User: The target is a bacterial AIG2-like gamma-glutamyl cyclotransferase, and the binder is a 74-residue minibinder.

Target sequence: MKNKSTHFLFSYGTLQLKKVQIETYGRKLIGKIDTLEGFEIKQQEILNENVITKSGKKFHPIAVPSKNKSDFIDGVIFEITENELLETDKYEVSAYKRVQKKFKSGNKAWVYILNKV

Starting binder: SEEEERERREFEAILKKLKRITKAMIEQVQEMNAKGPSEEKKEFVRKAKEVLKDLNEVKDMEDLIEILRALFSF

Co-folded model of the target and the binder:
Amino acid sequence: MKNKSTHFLFSYGTLQLKKVQIETYGRKLIGKIDTLEGFEIKQQEILNENVITKSGKKFHPIAVPSKNKSDFIDGVIFEITENELLETDKYEVSAYKRVQKKFKSGNKAWVYILNKV
Amino acid sequence: SEEEERERREFEAILKKLKRITKAMIEQVQEMNAKGPSEEKKEFVRKAKEVLKDLNEVKDMEDLIEILRALFSF
């Protein structure tokens, strides 16, 4: 039963979508609404012309510590297994890192944020 | 070489999975838009469909990673 180690992952993006969860993990996840205080979502500009579509510039969201302490990110904390956490890490490219944070509810969860330097 | 063949298989596996995830995003956002139409959801679907088409032309891992960054978010 130790392969059932439980983790909590805060999601602020498309991973909240049930169909994405099914494709990523093979199942729908159970989640609770929560808030990450002191952070903001930055939209990173995509400069690769092969990725840029007809509609212009493209961006992707990433959580970063905010200079304004009243900033926050709303999202959902999902209960996942250790294997599912490792599967999620495969979608983390060099731009992200995974850290443990305490959320507004008092719950602790992993969150992917900007990988400084 | 054996290393080149391994890298090609890994690339193709990641590409296949990314296409499946992109299709899943499109389907779900389309369902959400049907229940509550918005320009944001319509634009997301349009962009995601273009990305799905562009994935058929991706030739290397670097381009694949940039496409992943454009679409997938935690």

What is the site like?

Reply: It combines nonpolar side chains, including target Leu15, Val20, Tyr91 and Val93, with accessible backbone from Tyr12 to Leu15 and charged residues such as Lys19 and Glu23. The binder meets it mainly with its first and third helices and its C-terminal loop. Every structure here, and every verdict on whether a substitution helps, hurts or leaves binding alone, is computed rather than measured.

User: What does Lys17→Arg do in the binder's first helix?

Reply: This design is predicted to bind worse. Lys17 forms a salt bridge with target Glu87. Arginine keeps the charge, but the variant has no reliable pose, so the contacts leave the loss unexplained.

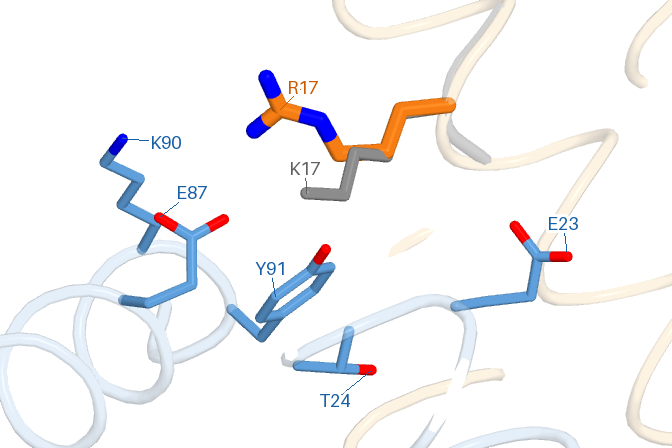
Lys17→Arg is overlaid on the earlier pose, with the old side chain gray, the new one orange, and target residues including Glu23, Glu87 and Tyr91 blue. Each close-up shows one of several predicted models, with close polar atoms joined by dashes; only those that persist from model to model count as bonds in the text.

User: And Phe74→Glu, at the binder's C-terminus?

Reply: It is predicted to bind worse than the start. Phe74 nestles among target Thr88, Tyr91, Glu92, Tyr96 and Tyr112, while its backbone hydrogen-bonds to Ser11, Tyr12 and Gly13. The variant's placement is uncertain, but a carboxylate probably suits this largely aromatic pocket poorly.

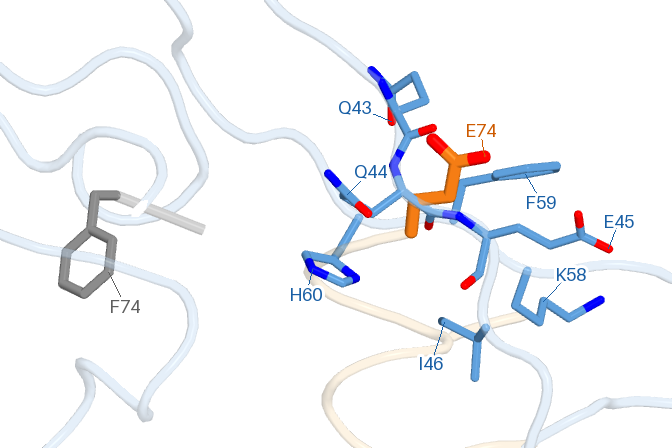
Phe74→Glu is overlaid on the earlier pose, with target Ile46, Lys58, Phe59 and His60.

User: What about the opposite charge, Phe74→Lys?

Reply: Predicted binding is worse here too. No dependable pose emerges, though a flexible, charged chain plausibly cannot replace the ring's packing against the target tyrosines.

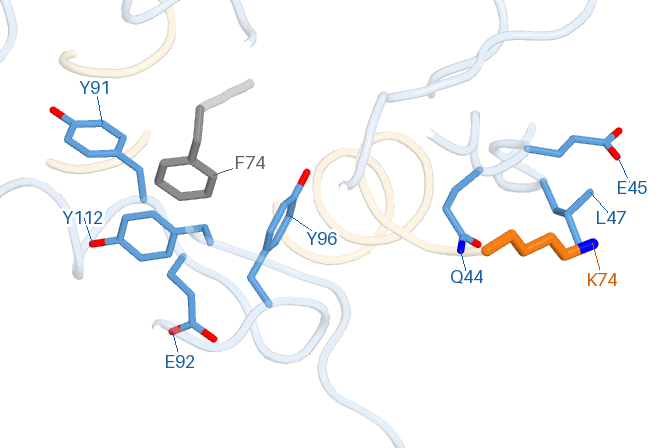
Phe74→Lys is superimposed on the earlier pose, with target Tyr91, Glu92, Tyr96 and Tyr112.

User: How does Lys17→His fare?

Reply: The design is expected to bind worse. Histidine is shorter and mostly neutral, so it may forfeit the salt bridge to target Glu87, although its position is unresolved. Since arginine also loses ground, charge alone cannot explain the preference for lysine.

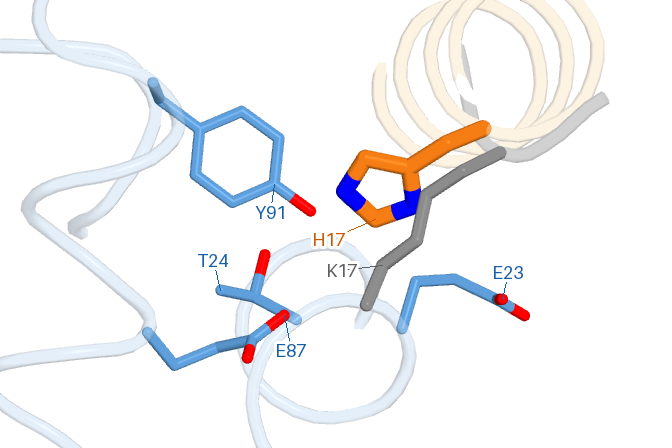
Lys17→His is placed on the earlier pose beside target Glu23, Thr24, Glu87 and Tyr91.

User: What happens with Phe74→Arg?

Reply: It is predicted to bind worse, and the complex cannot be modelled confidently. Arginine has a flat end, but that end is charged and presumably a poor stand-in for phenylalanine among the target tyrosines.

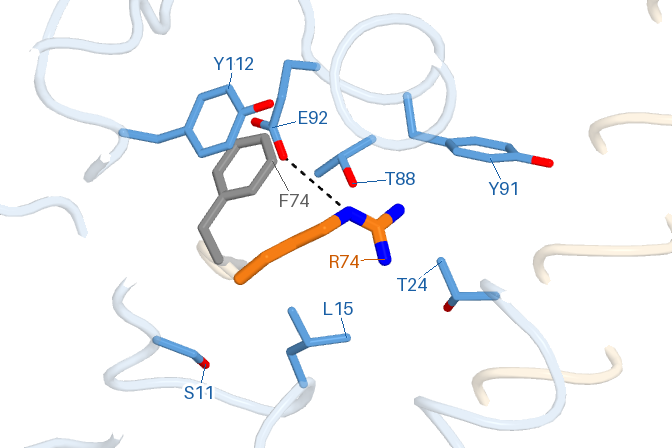
Phe74→Arg is shown with target Thr88, Tyr91, Glu92 and Tyr112.

User: And Glu50→Lys, in the binder's second helix?

Reply: Worse binding is predicted. Glu50 only grazes target Lys54. Reversing its charge could introduce repulsion there, but no trustworthy pose confirms this.

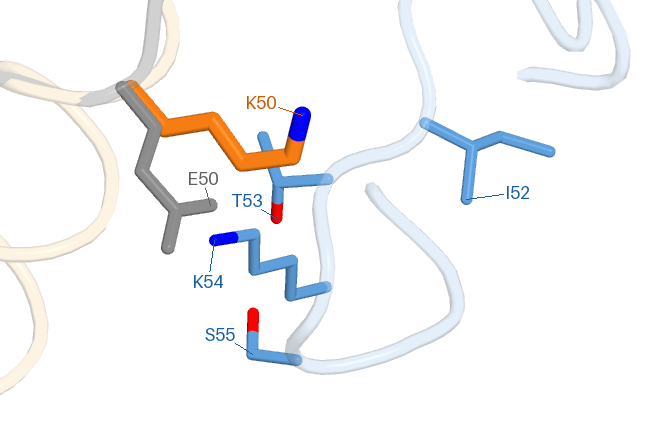
Glu50→Lys is overlaid on the earlier pose near target Thr53, Lys54 and Ser55.

User: What does Phe74→Met give?

Reply: This design is predicted to bind worse, so the starting sequence remains the working design. Methionine is nonpolar, yet it too leaves the pose unsettled. That suggests the pocket needs a ring's shape as well as hydrophobic surface.

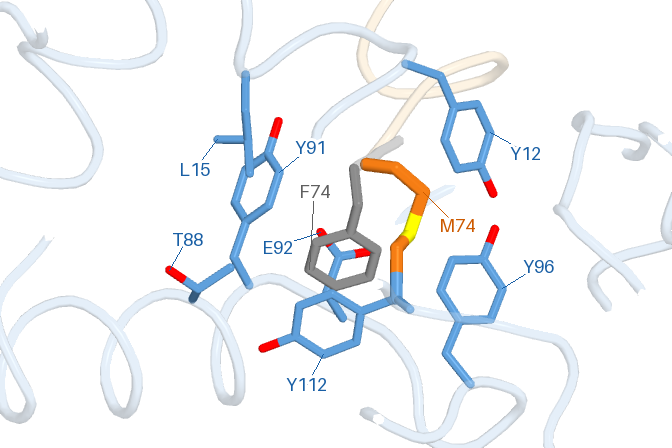
Phe74→Met appears among target Thr88, Tyr91, Tyr96 and Tyr112.

User: What about Arg69→His, in the binder's third helix?

Reply: It is predicted to bind better and becomes the working design. Arg69 rests against target His60 and Val93. Histidine keeps both contacts, adds packing with target Tyr96, and hydrogen-bonds through its own backbone to His60. A compact ring may fit between these side chains more neatly.

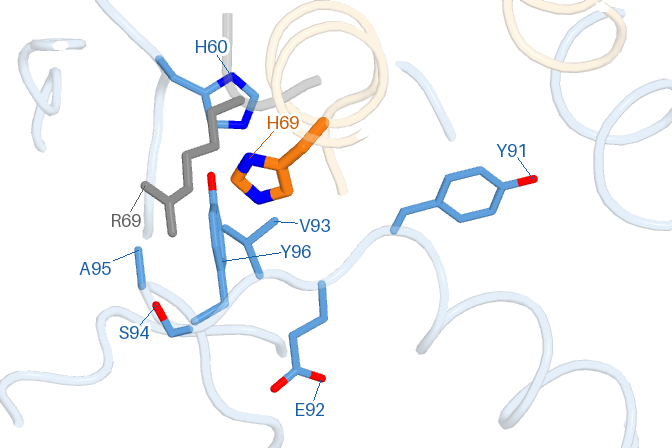
Arg69→His is shown with target His60, Val93 and Tyr96.

User: From there, what does His69→Gln do?

Reply: Predicted binding is about the same, and His69 stays. Glutamine touches target His60 and Val93 but not Tyr96, while binder Glu66 picks up a contact with target Asn48. The loss and gain may offset each other.

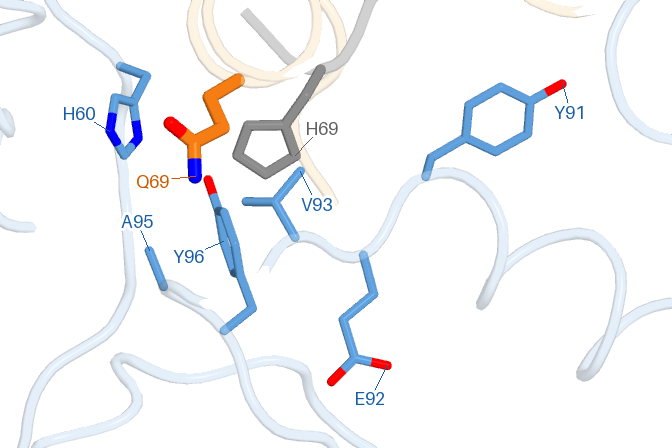
His69→Gln appears beside target His60, Val93 and Tyr96.

User: And Phe74→Tyr?

Reply: The prediction is better binding, so Tyr74 joins His69 in the working design. It retains the backbone hydrogen bonds and the packing against target Thr88, Tyr96 and Tyr112. Where phenylalanine leans on target Tyr91 and Glu92, tyrosine hydrogen-bonds to their backbone. The hydroxyl seems to add polar anchoring without sacrificing the ring, although binder Asp63 stops packing against target Asn50.

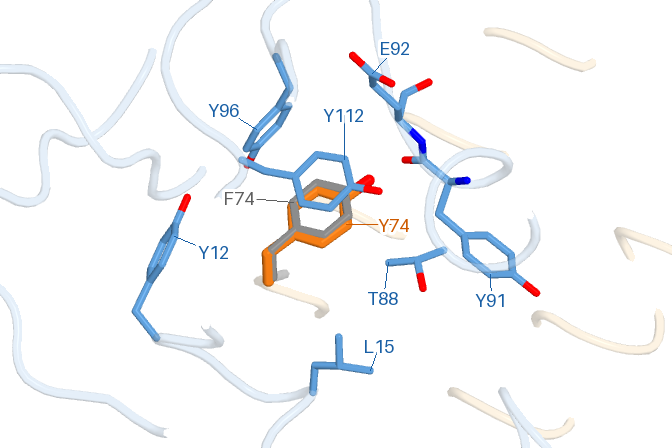
Phe74→Tyr is shown among target Thr88, Tyr91, Glu92, Tyr96 and Tyr112.

User: How does His69→Gln fare with Tyr74 present?

Reply: Now it is predicted to bind far worse. In this working design, His69 contacts target His60, Val93 and Tyr96 and also hydrogen-bonds to the backbone of Tyr91. Glutamine may not sustain that arrangement alongside Tyr74, though its pose is too uncertain to tell. A substitution tolerated in one background can be costly in another.

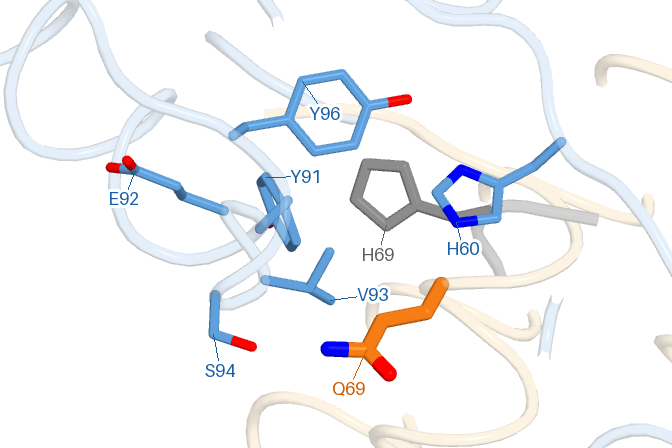
His69→Gln is overlaid on the earlier pose near target His60, Tyr91, Val93 and Tyr96.

User: What about Phe72→Val, in the binder's terminal loop?

Reply: Far worse binding is expected. Phe72 lies against target Leu15 and Val20, and the much smaller valine probably cannot span that nonpolar patch. The variant yields no convincing pose.

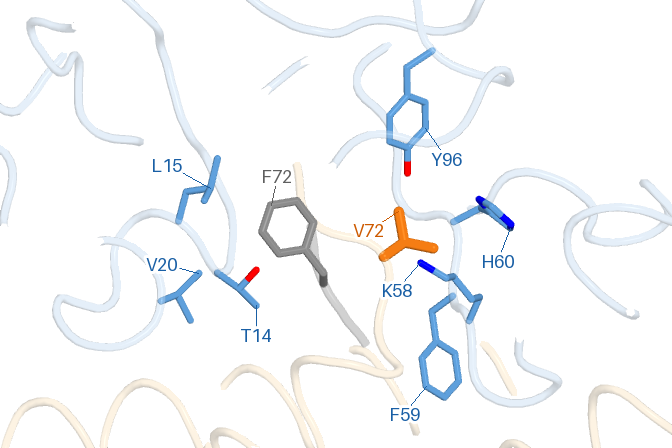
Phe72→Val appears with target Thr14, Leu15 and Val20.

User: What does Leu68→Phe do in the binder's third helix?

Reply: This design is predicted to bind better, and Phe68 is carried forward. The contacts do not readily explain why: Leu68 touches target Tyr91, whereas phenylalanine has no consistent target partner. Binder Glu66 gains packing against target Ile46, so the benefit may be indirect, perhaps through how the helix sits.

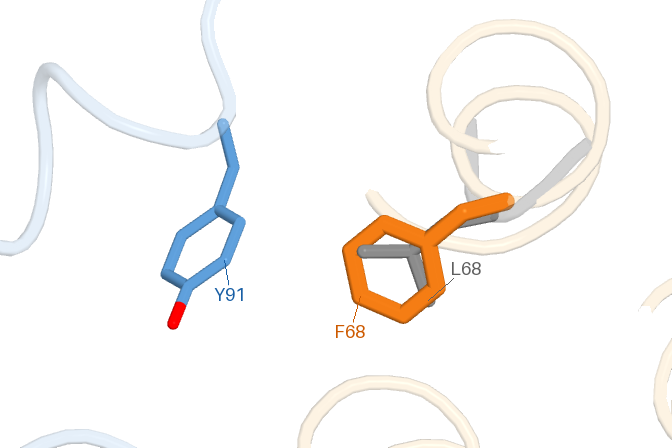
Leu68→Phe is shown with target Tyr91.

User: And Tyr74→Lys?

Reply: It is predicted to bind far worse. Here Tyr74 fits against target Thr88, Tyr96 and Tyr112 and hydrogen-bonds to the backbone of Thr88 and Glu92. The lysine variant cannot be placed reliably, but the result again points to a need for an aromatic ring.

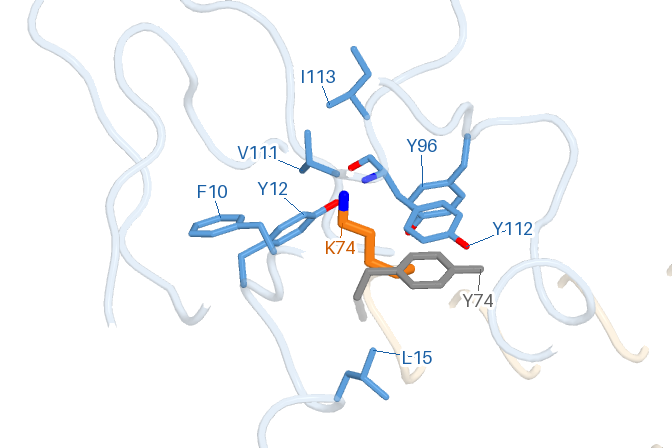
Tyr74→Lys is superimposed on the earlier pose near target Tyr12, Tyr96 and Tyr112.

User: What happens with Ile65→Lys, in the binder's third helix?

Reply: Better binding is predicted, making this the working design. Ile65 contacts target Tyr91 and Val93. Lysine keeps the Tyr91 contact and hydrogen-bonds to the backbone of target Lys90, which plausibly suits a long hydrocarbon stem with a polar tip.

Elsewhere, binder Ala24 meets target Glu23, and binder Glu62 reaches target Val93 and the Ser94 backbone. Binder Glu66 loses target Ile46, and Tyr74 loses its bonds to the target's Thr88 and Glu92 backbone, so the gain may reflect a wider adjustment.

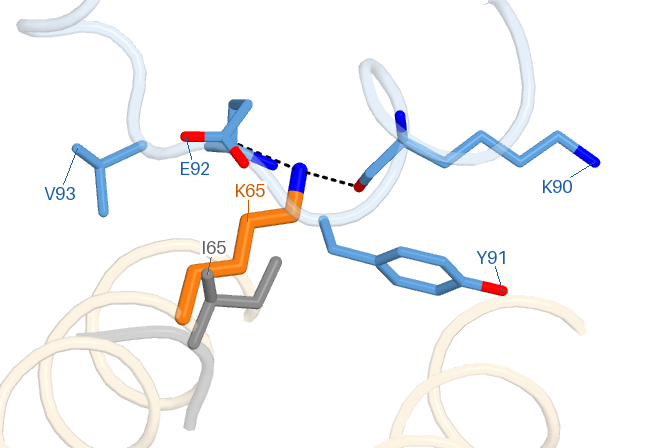
Ile65→Lys appears beside target Lys90, Tyr91 and Val93.

User: And Gln28→Glu, in the binder's first helix?

Reply: Predicted binding is essentially unchanged, so Gln28 stays. Both side chains touch target Leu17 and Lys19 and hydrogen-bond to the backbone of Lys18 and Lys19. The added charge brings no evident advantage despite the nearby lysines.

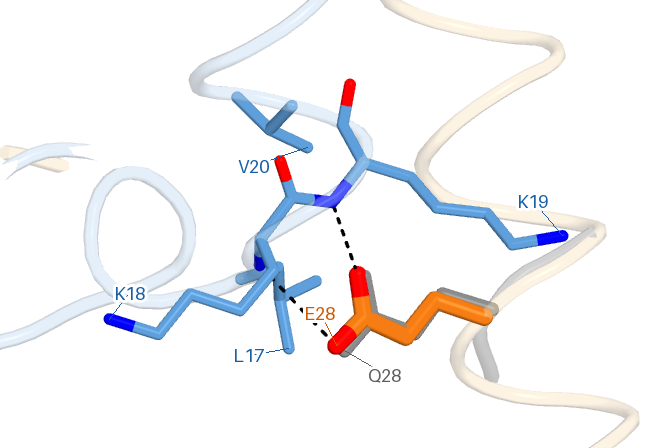
Gln28→Glu is shown with target Leu17, Lys18 and Lys19.

User: Which design is best overall?

Reply: The one carrying Ile65→Lys + Leu68→Phe + Arg69→His + Phe74→Tyr, which is predicted to bind far better than the start.

Its sequence: SEEEERERREFEAILKKLKRITKAMIEQVQEMNAKGPSEEKKEFVRKAKEVLKDLNEVKDMEDLKEIFHALFSY

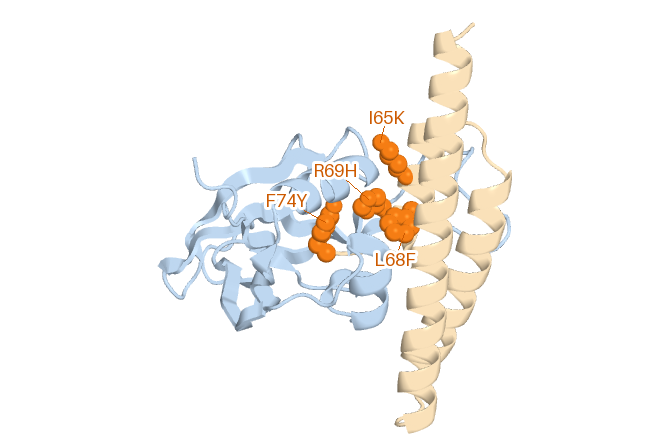
The whole final complex shows the target in pale blue, the binder in pale orange, and side chains that differ from the start as orange spheres.

User: What does this target want from a binder?

Reply: The predictions favor a terminal loop with a large nonpolar side chain at binder position 72 and an aromatic ring at 74, preferably tyrosine, while Ser73 and Tyr74 pair their backbone with the target's. In the third helix, they favor histidine at 69, lysine at 65 to reach the target backbone, and phenylalanine at 68, whose role seems indirect. In the first helix, they prefer lysine at 17 over arginine or histidine, and accept glutamine or glutamate as the hydrogen-bonding partner at 28.

They argue against charged residues or methionine at 74, shrinking 72 to valine, and glutamine at 69 alongside Tyr74. They also disfavor lysine in place of binder Glu50, which hydrogen-bonds to target Thr53 and Ser55 in the final model.